# Designing a minibinder for N-alpha-acetyltransferase 40

The target is N-alpha-acetyltransferase 40 from Cytophagales.

Target sequence: MKANGPMVDIKKLQINDLELVRQLIHLFQTEDEIAQPTYASKERLLELLSNPNFYMIAAFQNGILVGGLTAYILRMYKENIAKVLLYEIEVRQEWRRQGLGTLLINYLIECAQQERAKKILIPVTKTNQNALSFYKAIQGNFTADDSLVSITIT

Starting minibinder: MKEMLEFLEELVKKYAEVKKKDPVFPYVPEDFSEEELIKLFGITKEDIEEGKKKAREILKKYGVEDVDEKDLKNLIQVYYRKIKNQ

Co-folded model of the target and the binder:
């Protein structure tokens, strides 16, 4: 018997994957310790999946959904290029530190290259040392003094 | 083989642990029939039925009884795909 690493499958979810979409949305919320996960309507989810500028990517290890990400393609107006907003990425706690986050990011990079993207923009709270350490390890650059400011609309 | 049956138990145990917390099903990239599994992996129908029986026993051991035949077949497909790649 030869020794190999774990069997990992990564899939960009499509319009016919709605059950997997709901499972990943559940995963995002339970990993954020939300007791009562919620979902957008079926119509909204199908609209997002039909949008070529929205990506939902799932990772499976040995057939088990273990993580995923959502991203948006921002098409720029000064050149025919794009930027990718990585909106949310998560790996189940029990599967962390096994390179799954890196595999998800690498998959997104390949998608971004096909979209002529020059950057992946990743919102990170400055106090989130685990996320910052992860992005430094995969050679992310946060030396810019950029910040995100929220304006609540009521 | 004893070592391979230990792989099945670990695989199914991990699935059961997640299934108890979250709505998941065993994922396969290609949904092969049992006949296709027999041909692709060089196994017998009896191998598949024994695997399903064992997977059901393991699921029950770890508190998961709500599993249909499709999920059992997919667990067996994941199992054989994993050991074939080793």
């Amino acid at each position: 018997m030869k020794a190999n690493g774990p069997m990992v499958d990564i899939k960009k979810l499509q319009i016919n994957d709605l059950e997997l979409v709901r499972q990943l949305i559940h995963l995002f919320q339970t990993e954020d310790e939300i007791a009562q996960p919620t979902y957008a309507s079926k119509e909204r989810l199908l609209e997002l999946l039909s949008n070529p500028n929205f990506y939902m990517i799932a990772a499976f290890q040995n057939g088990i959904l273990v993580g995923g990400l959502t991203a948006y393609i921002l098409r720029m107006y000064k050149e025919n290029i794009a930027k990718v907003l990585l909106y949310e990425i998560e790996v189940r706690q029990e599967w962390r530190r096994q390179g799954l986050g890196t595999l998800l990011i690498n998959y997104l990079i390949e998608c971004a290259q096909q979209e002529r993207a020059k950057k992946i923009l990743i919102p990170v709270t400055k106090t989130n040392q685990n996320a910052l350490s992860f992005y430094k390890a995969i050679q992310g650059n946060f030396t810019a003094d950029d910040s995100l400011v929220s304006i609540t609309i009521t | 083989m004893k070592e391979m049956l230990e792989f099945l138990e670990e695989l199914v145990k991990k699935y059961a642990e997640v299934k108890k917390k979250d709505p998941v099903f065993p994922y396969v990239p290609e949904d092969f029939s049992e006949e296709e599994l027999i041909k692709l992996f060089g196994i017998t129908k009896e191998d598949i039925e024994e695997g399903k029986k064992k997977a059901r026993e393991i699921l029950k051991k770890y508190g998961v009884e709500d599993v249909d035949e499709k999920d059992l077949k997919n667990l067996i497909q994941v199992y054989y795909r994993k050991i074939k790649n080793q």

All structures and binding effects described here come from prediction, and none has been measured.

## The binder's loop and first helix

Q: What does V24Q do in the binder's loop?

A: Predicted affinity falls sharply. V24 only grazes the target's Q23 and R92, yet with glutamine the binder cannot be placed reliably. A longer, polar side chain may disturb the loop's shape.

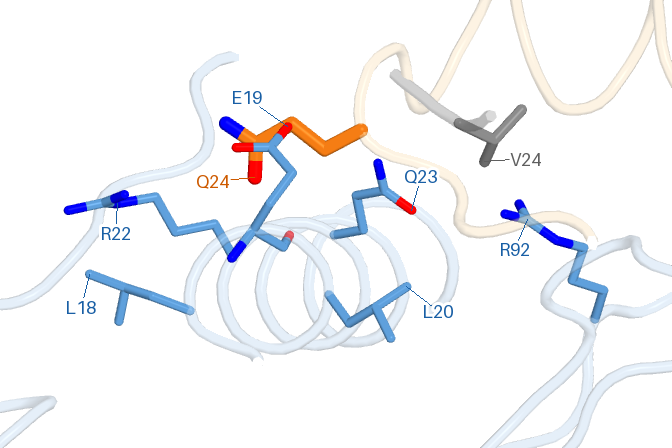
V24Q overlaid on the earlier pose near target Q23 and R92, with the old side chain gray, the new one orange and target residues blue. These views use one predicted model apiece and draw its polar contacts as dashes; the text follows the consensus of the predictions, so the two can differ.

Q: What about L11N in helix 1 with F25Y in the loop?

A: The modelled interaction gets stronger, and this variant becomes the current lead. L11 had no steady partner, whereas asparagine's amide hydrogen-bonds to the backbone of target N62. F25 lay against target E19, L20 and Q23; tyrosine keeps only E19. Binder F7 also gains contact with target N62. The new hydrogen bond plausibly helps, but neither mutation is isolated here.

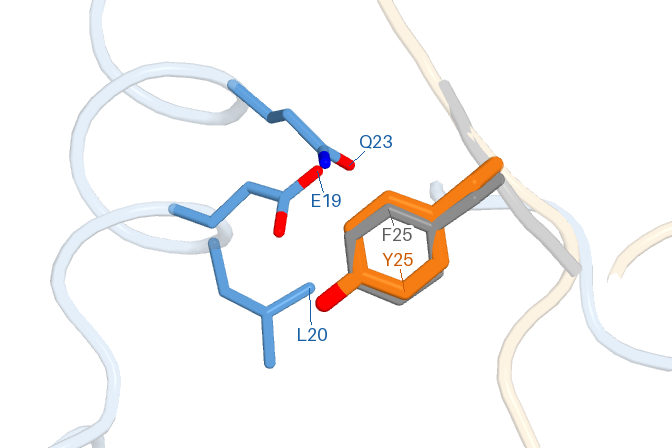
F25Y beside target E19, L20 and Q23.

Q: How does N11T compare?

A: It is predicted to weaken binding. Threonine only brushes target N62 and I64, and the backbone hydrogen bond disappears. It is polar too, but probably too short to reach.

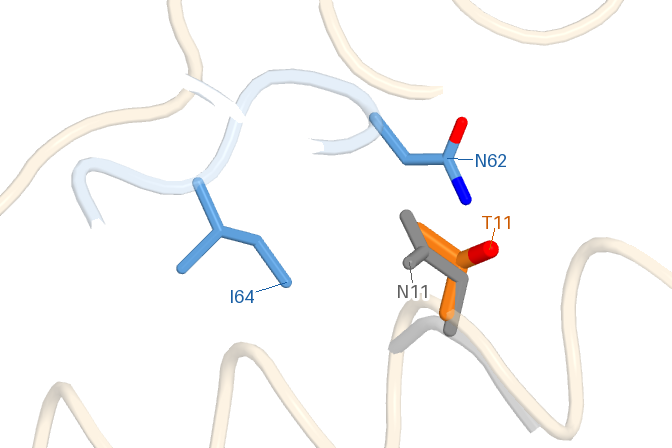
N11T beside target N62 and I64.

Q: What follows from Y15V in helix 1 plus Y27T in the loop?

A: The variant comes out far behind in the prediction, with no dependable binding position. Y15 rested on target I64. Y27 covered target K11, L20, F60 and G63, and shared a backbone hydrogen bond with G63. Losing both rings likely removes much of the packing, though their shares cannot be separated.

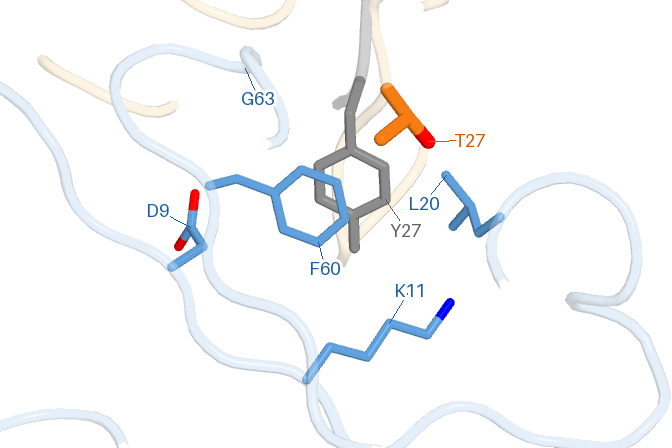
Y27T with target D9, K11, L20, F60 and G63.

Q: And Y27W, with Q86R at the binder's C-terminus?

A: Predicted affinity falls. Tryptophan keeps the backbone bond and most of tyrosine's neighbors, trading packing against target G63 for D9, while binder V18 loses target I64. Q86 skimmed the target's N-terminus; arginine finds no steady partner. The larger ring may shift the fit, but either mutation could be responsible.

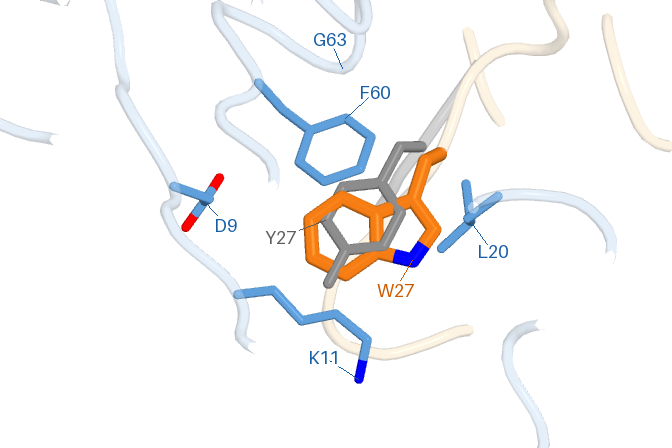
Y27W with target D9, K11, L20, F60 and G63.

Q: Where does Y25L leave the design?

A: It comes out ahead in the prediction and becomes the current lead, keeping N11. Tyrosine leaned on target E19, while leucine sits only lightly against E19, Q23 and G63. The contacts don't explain the gain, but a ring appears unnecessary here.

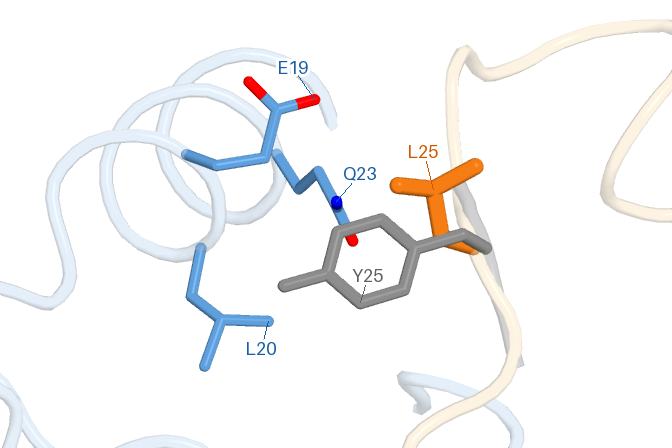
Y25L beside target E19, L20 and Q23.

## Around the target's R92 and E94

Q: What happens with K21E, late in helix 1?

A: The modelled interaction gets weaker. Lysine forms a salt bridge with target E94, despite lying near the positive R92. Glutamate merely grazes target H26, and binder V18 loses target I64. The bridge seems to outweigh any repulsion from R92.

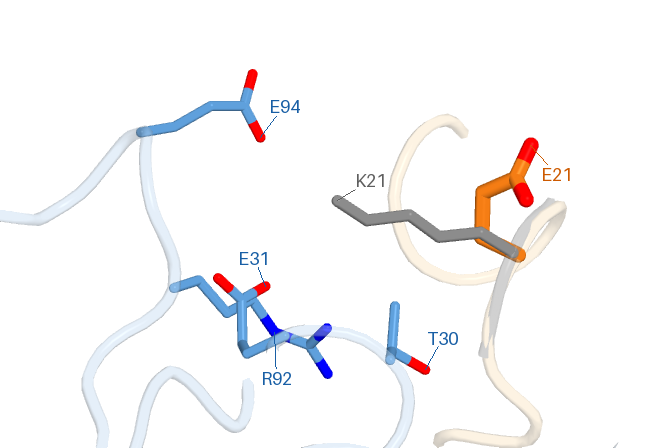
K21E near target E31, R92 and E94.

Q: What is the effect of V24L?

A: Predicted affinity drops steeply. In the current lead, V24 nestles against target L65. Leucine gives that up and makes a backbone hydrogen bond to target Q23 in an altered pose. Together with V24Q, this suggests little room for a longer side chain, polar or not.

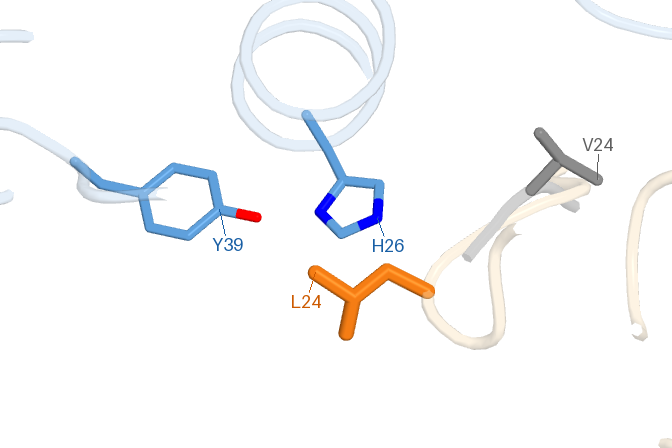
V24L with target H26 and Y39, the old binder overlaid on the new pose.

Q: How do N11L and V24F fare together?

A: They are predicted to weaken binding greatly. Leucine cannot make N11's hydrogen bond to target N62. Phenylalanine meets target I64 instead of L65, and binder Y15 and F7 lose I64 and N62, respectively. The ring may crowd helix 1, although both mutations could contribute.

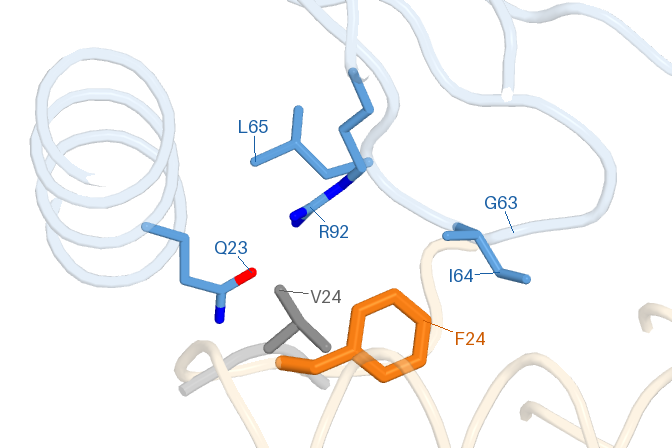
V24F among target Q23, I64, L65 and R92.

Q: What does the loop mutation D22A change?

A: Predicted affinity stays about level, and the current lead is kept. Aspartate hydrogen-bonds to target H26 and T30 and forms a salt bridge with R92; alanine hardly reaches H26 or R92. Those polar bonds may only just repay the cost of shedding water.

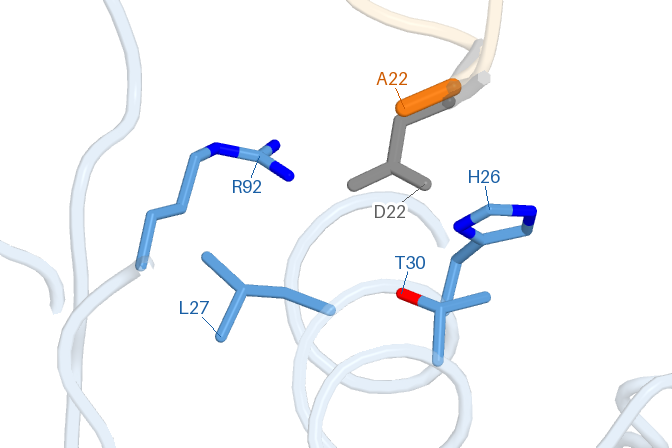
D22A beside target H26, T30 and R92.

## Helices 1 and 4 and the start of the loop

Q: What about R81N in helix 4?

A: The modelled interaction is essentially unchanged, so R81 stays. Asparagine retains arginine's contact with target M7 but loses the salt bridge to D9, which apparently adds little.

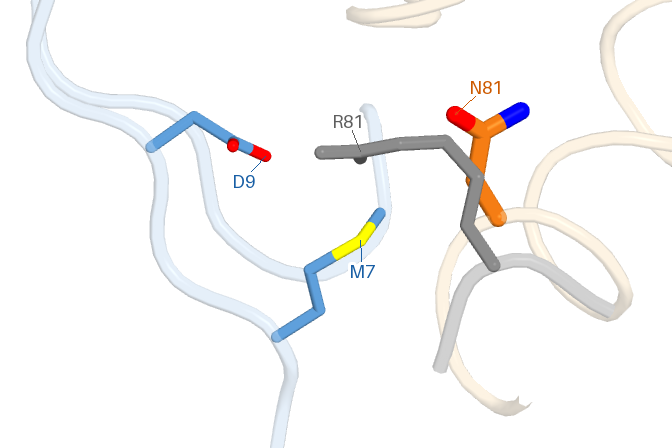
R81N beside target M7 and D9.

Q: How does helix 1 respond to F7G and V18I?

A: The pair comes out behind in the prediction. Isoleucine touches the same target residues as valine: I64, R92 and W95. Glycine loses F7's contact with target N62, and binder N11's hydrogen bond goes too. Glycine also tends to destabilize helices, making it the likelier cause, though it is not tested alone.

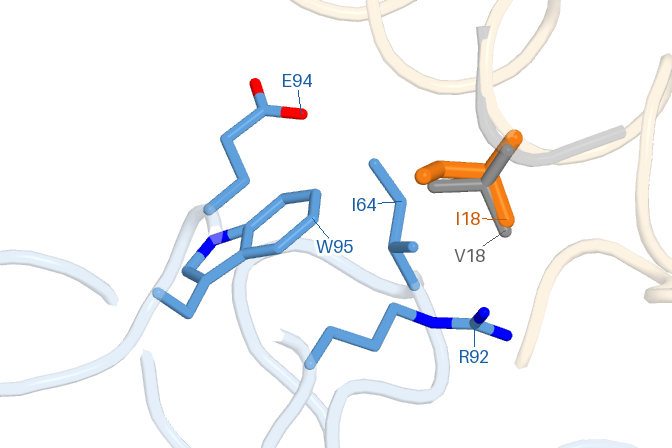
V18I among target I64, R92 and W95.

Q: What comes of K21M with K82E in helix 4?

A: Predicted affinity falls a long way, and the binder's placement becomes uncertain. Methionine cannot form K21's salt bridge with target E94. K82 lay along target M7, and glutamate shortens that side chain and reverses its charge. Either change could matter.

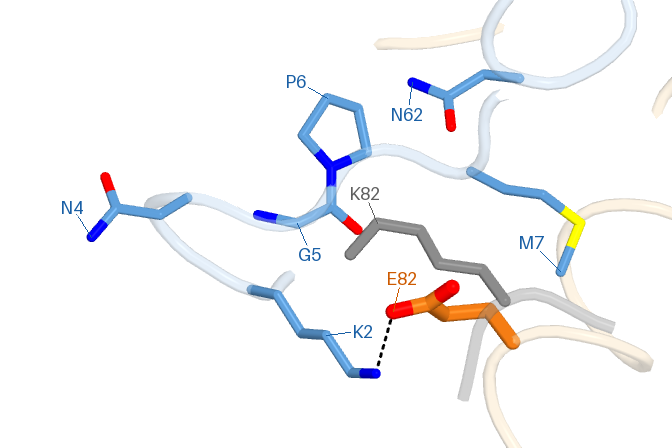
K82E near target N4, G5, P6 and M7.

Q: And K21V alone?

A: This mutation is predicted to weaken binding. Valine has only glancing contact with target H26 and T30, and the E94 bridge is gone. Binder R81 also loses target M7 and D9. As with K21E, the missing positive charge is a plausible cause.

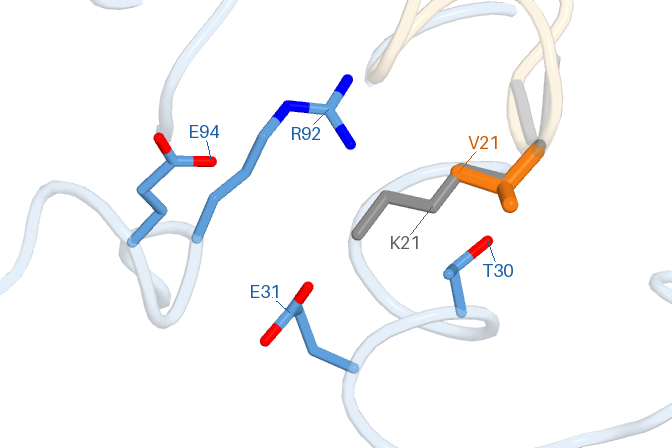
K21V near target T30, R92 and E94.

Q: What do N11D and the helix 4 mutation V78K do?

A: The modelled interaction gets much weaker, with no trustworthy arrangement of the complex. Both N11 and V78 sat against target N62. Aspartate lacks asparagine's hydrogen-bond donor, and lysine puts a long, charged chain where a compact one fitted. Their separate effects are unknown.

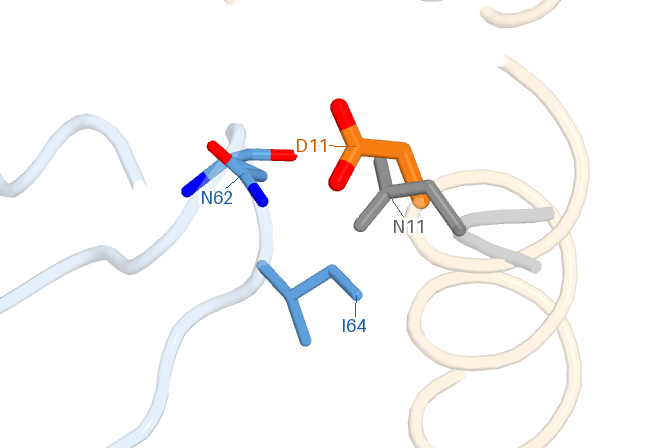
N11D overlaid on the earlier pose beside target N62 and I64.

Q: How does V78L perform?

A: It lands far behind in the prediction. Leucine extends valine's contact with target N62 to include G63, but binder F7 loses N62 and binder Y27 loses target D9. The extra bulk may push these neighbors out of place.

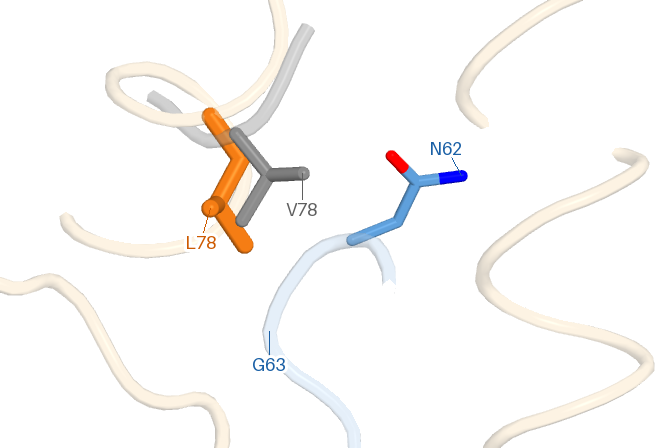
V78L beside target N62 and G63.

Q: What is the result of K21R with P23L in the loop?

A: Predicted affinity falls. Arginine preserves the bridge to target E94 and remains near R92. Leucine adds target R22 and Q23 to proline's contact with H26, while binder V18 loses target I64. Giving up proline's rigidity may cost more than the added contacts return, but arginine could also be responsible.

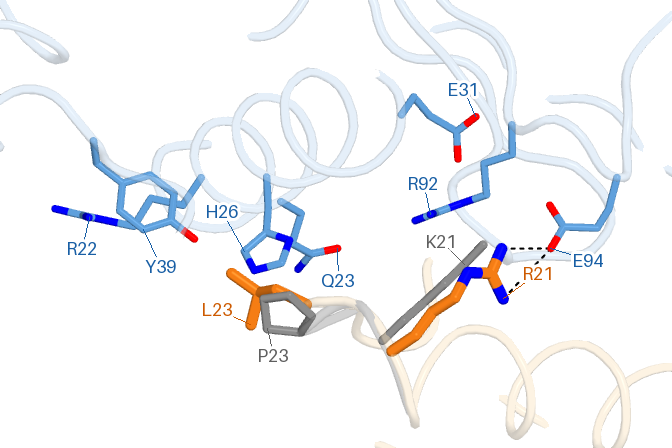
K21R and P23L with target R22, Q23, H26, R92 and E94.

## The whole interface

The best design in the predictions is the Y25L variant, which has a confidently modelled interface and differs from the start by L11N and F25L.

Final minibinder: MKEMLEFLEENVKKYAEVKKKDPVLPYVPEDFSEEELIKLFGITKEDIEEGKKKAREILKKYGVEDVDEKDLKNLIQVYYRKIKNQ

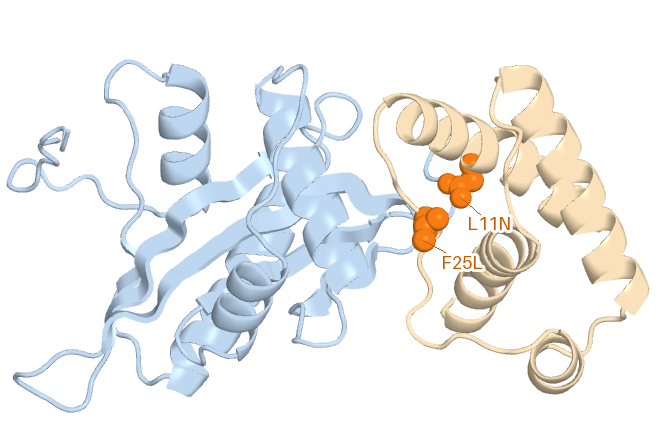
The final complex, with the target pale blue, the binder pale orange and side chains that differ from the start as orange spheres.

The predictions favor a close fit around the target's N62–L65 stretch. That means asparagine at binder position 11 to hydrogen-bond with the N62 backbone, and compact valines at 24 and 78. At binder position 21 they favor lysine, paired with target E94, and at 25 leucine over tyrosine.

Binder F7, Y15, P23, Y27 and K82 also look worth keeping, although each was changed only alongside another residue. Y27 covers the target's K11, L20 and F60, while binder Y15 and V18 supply nonpolar contact with target I64. The salt bridges from binder D22 and R81 appear dispensable, at least individually.

The predictions argue against larger side chains at 24 or 78, losing the amide at 11, and removing the positive charge at 21.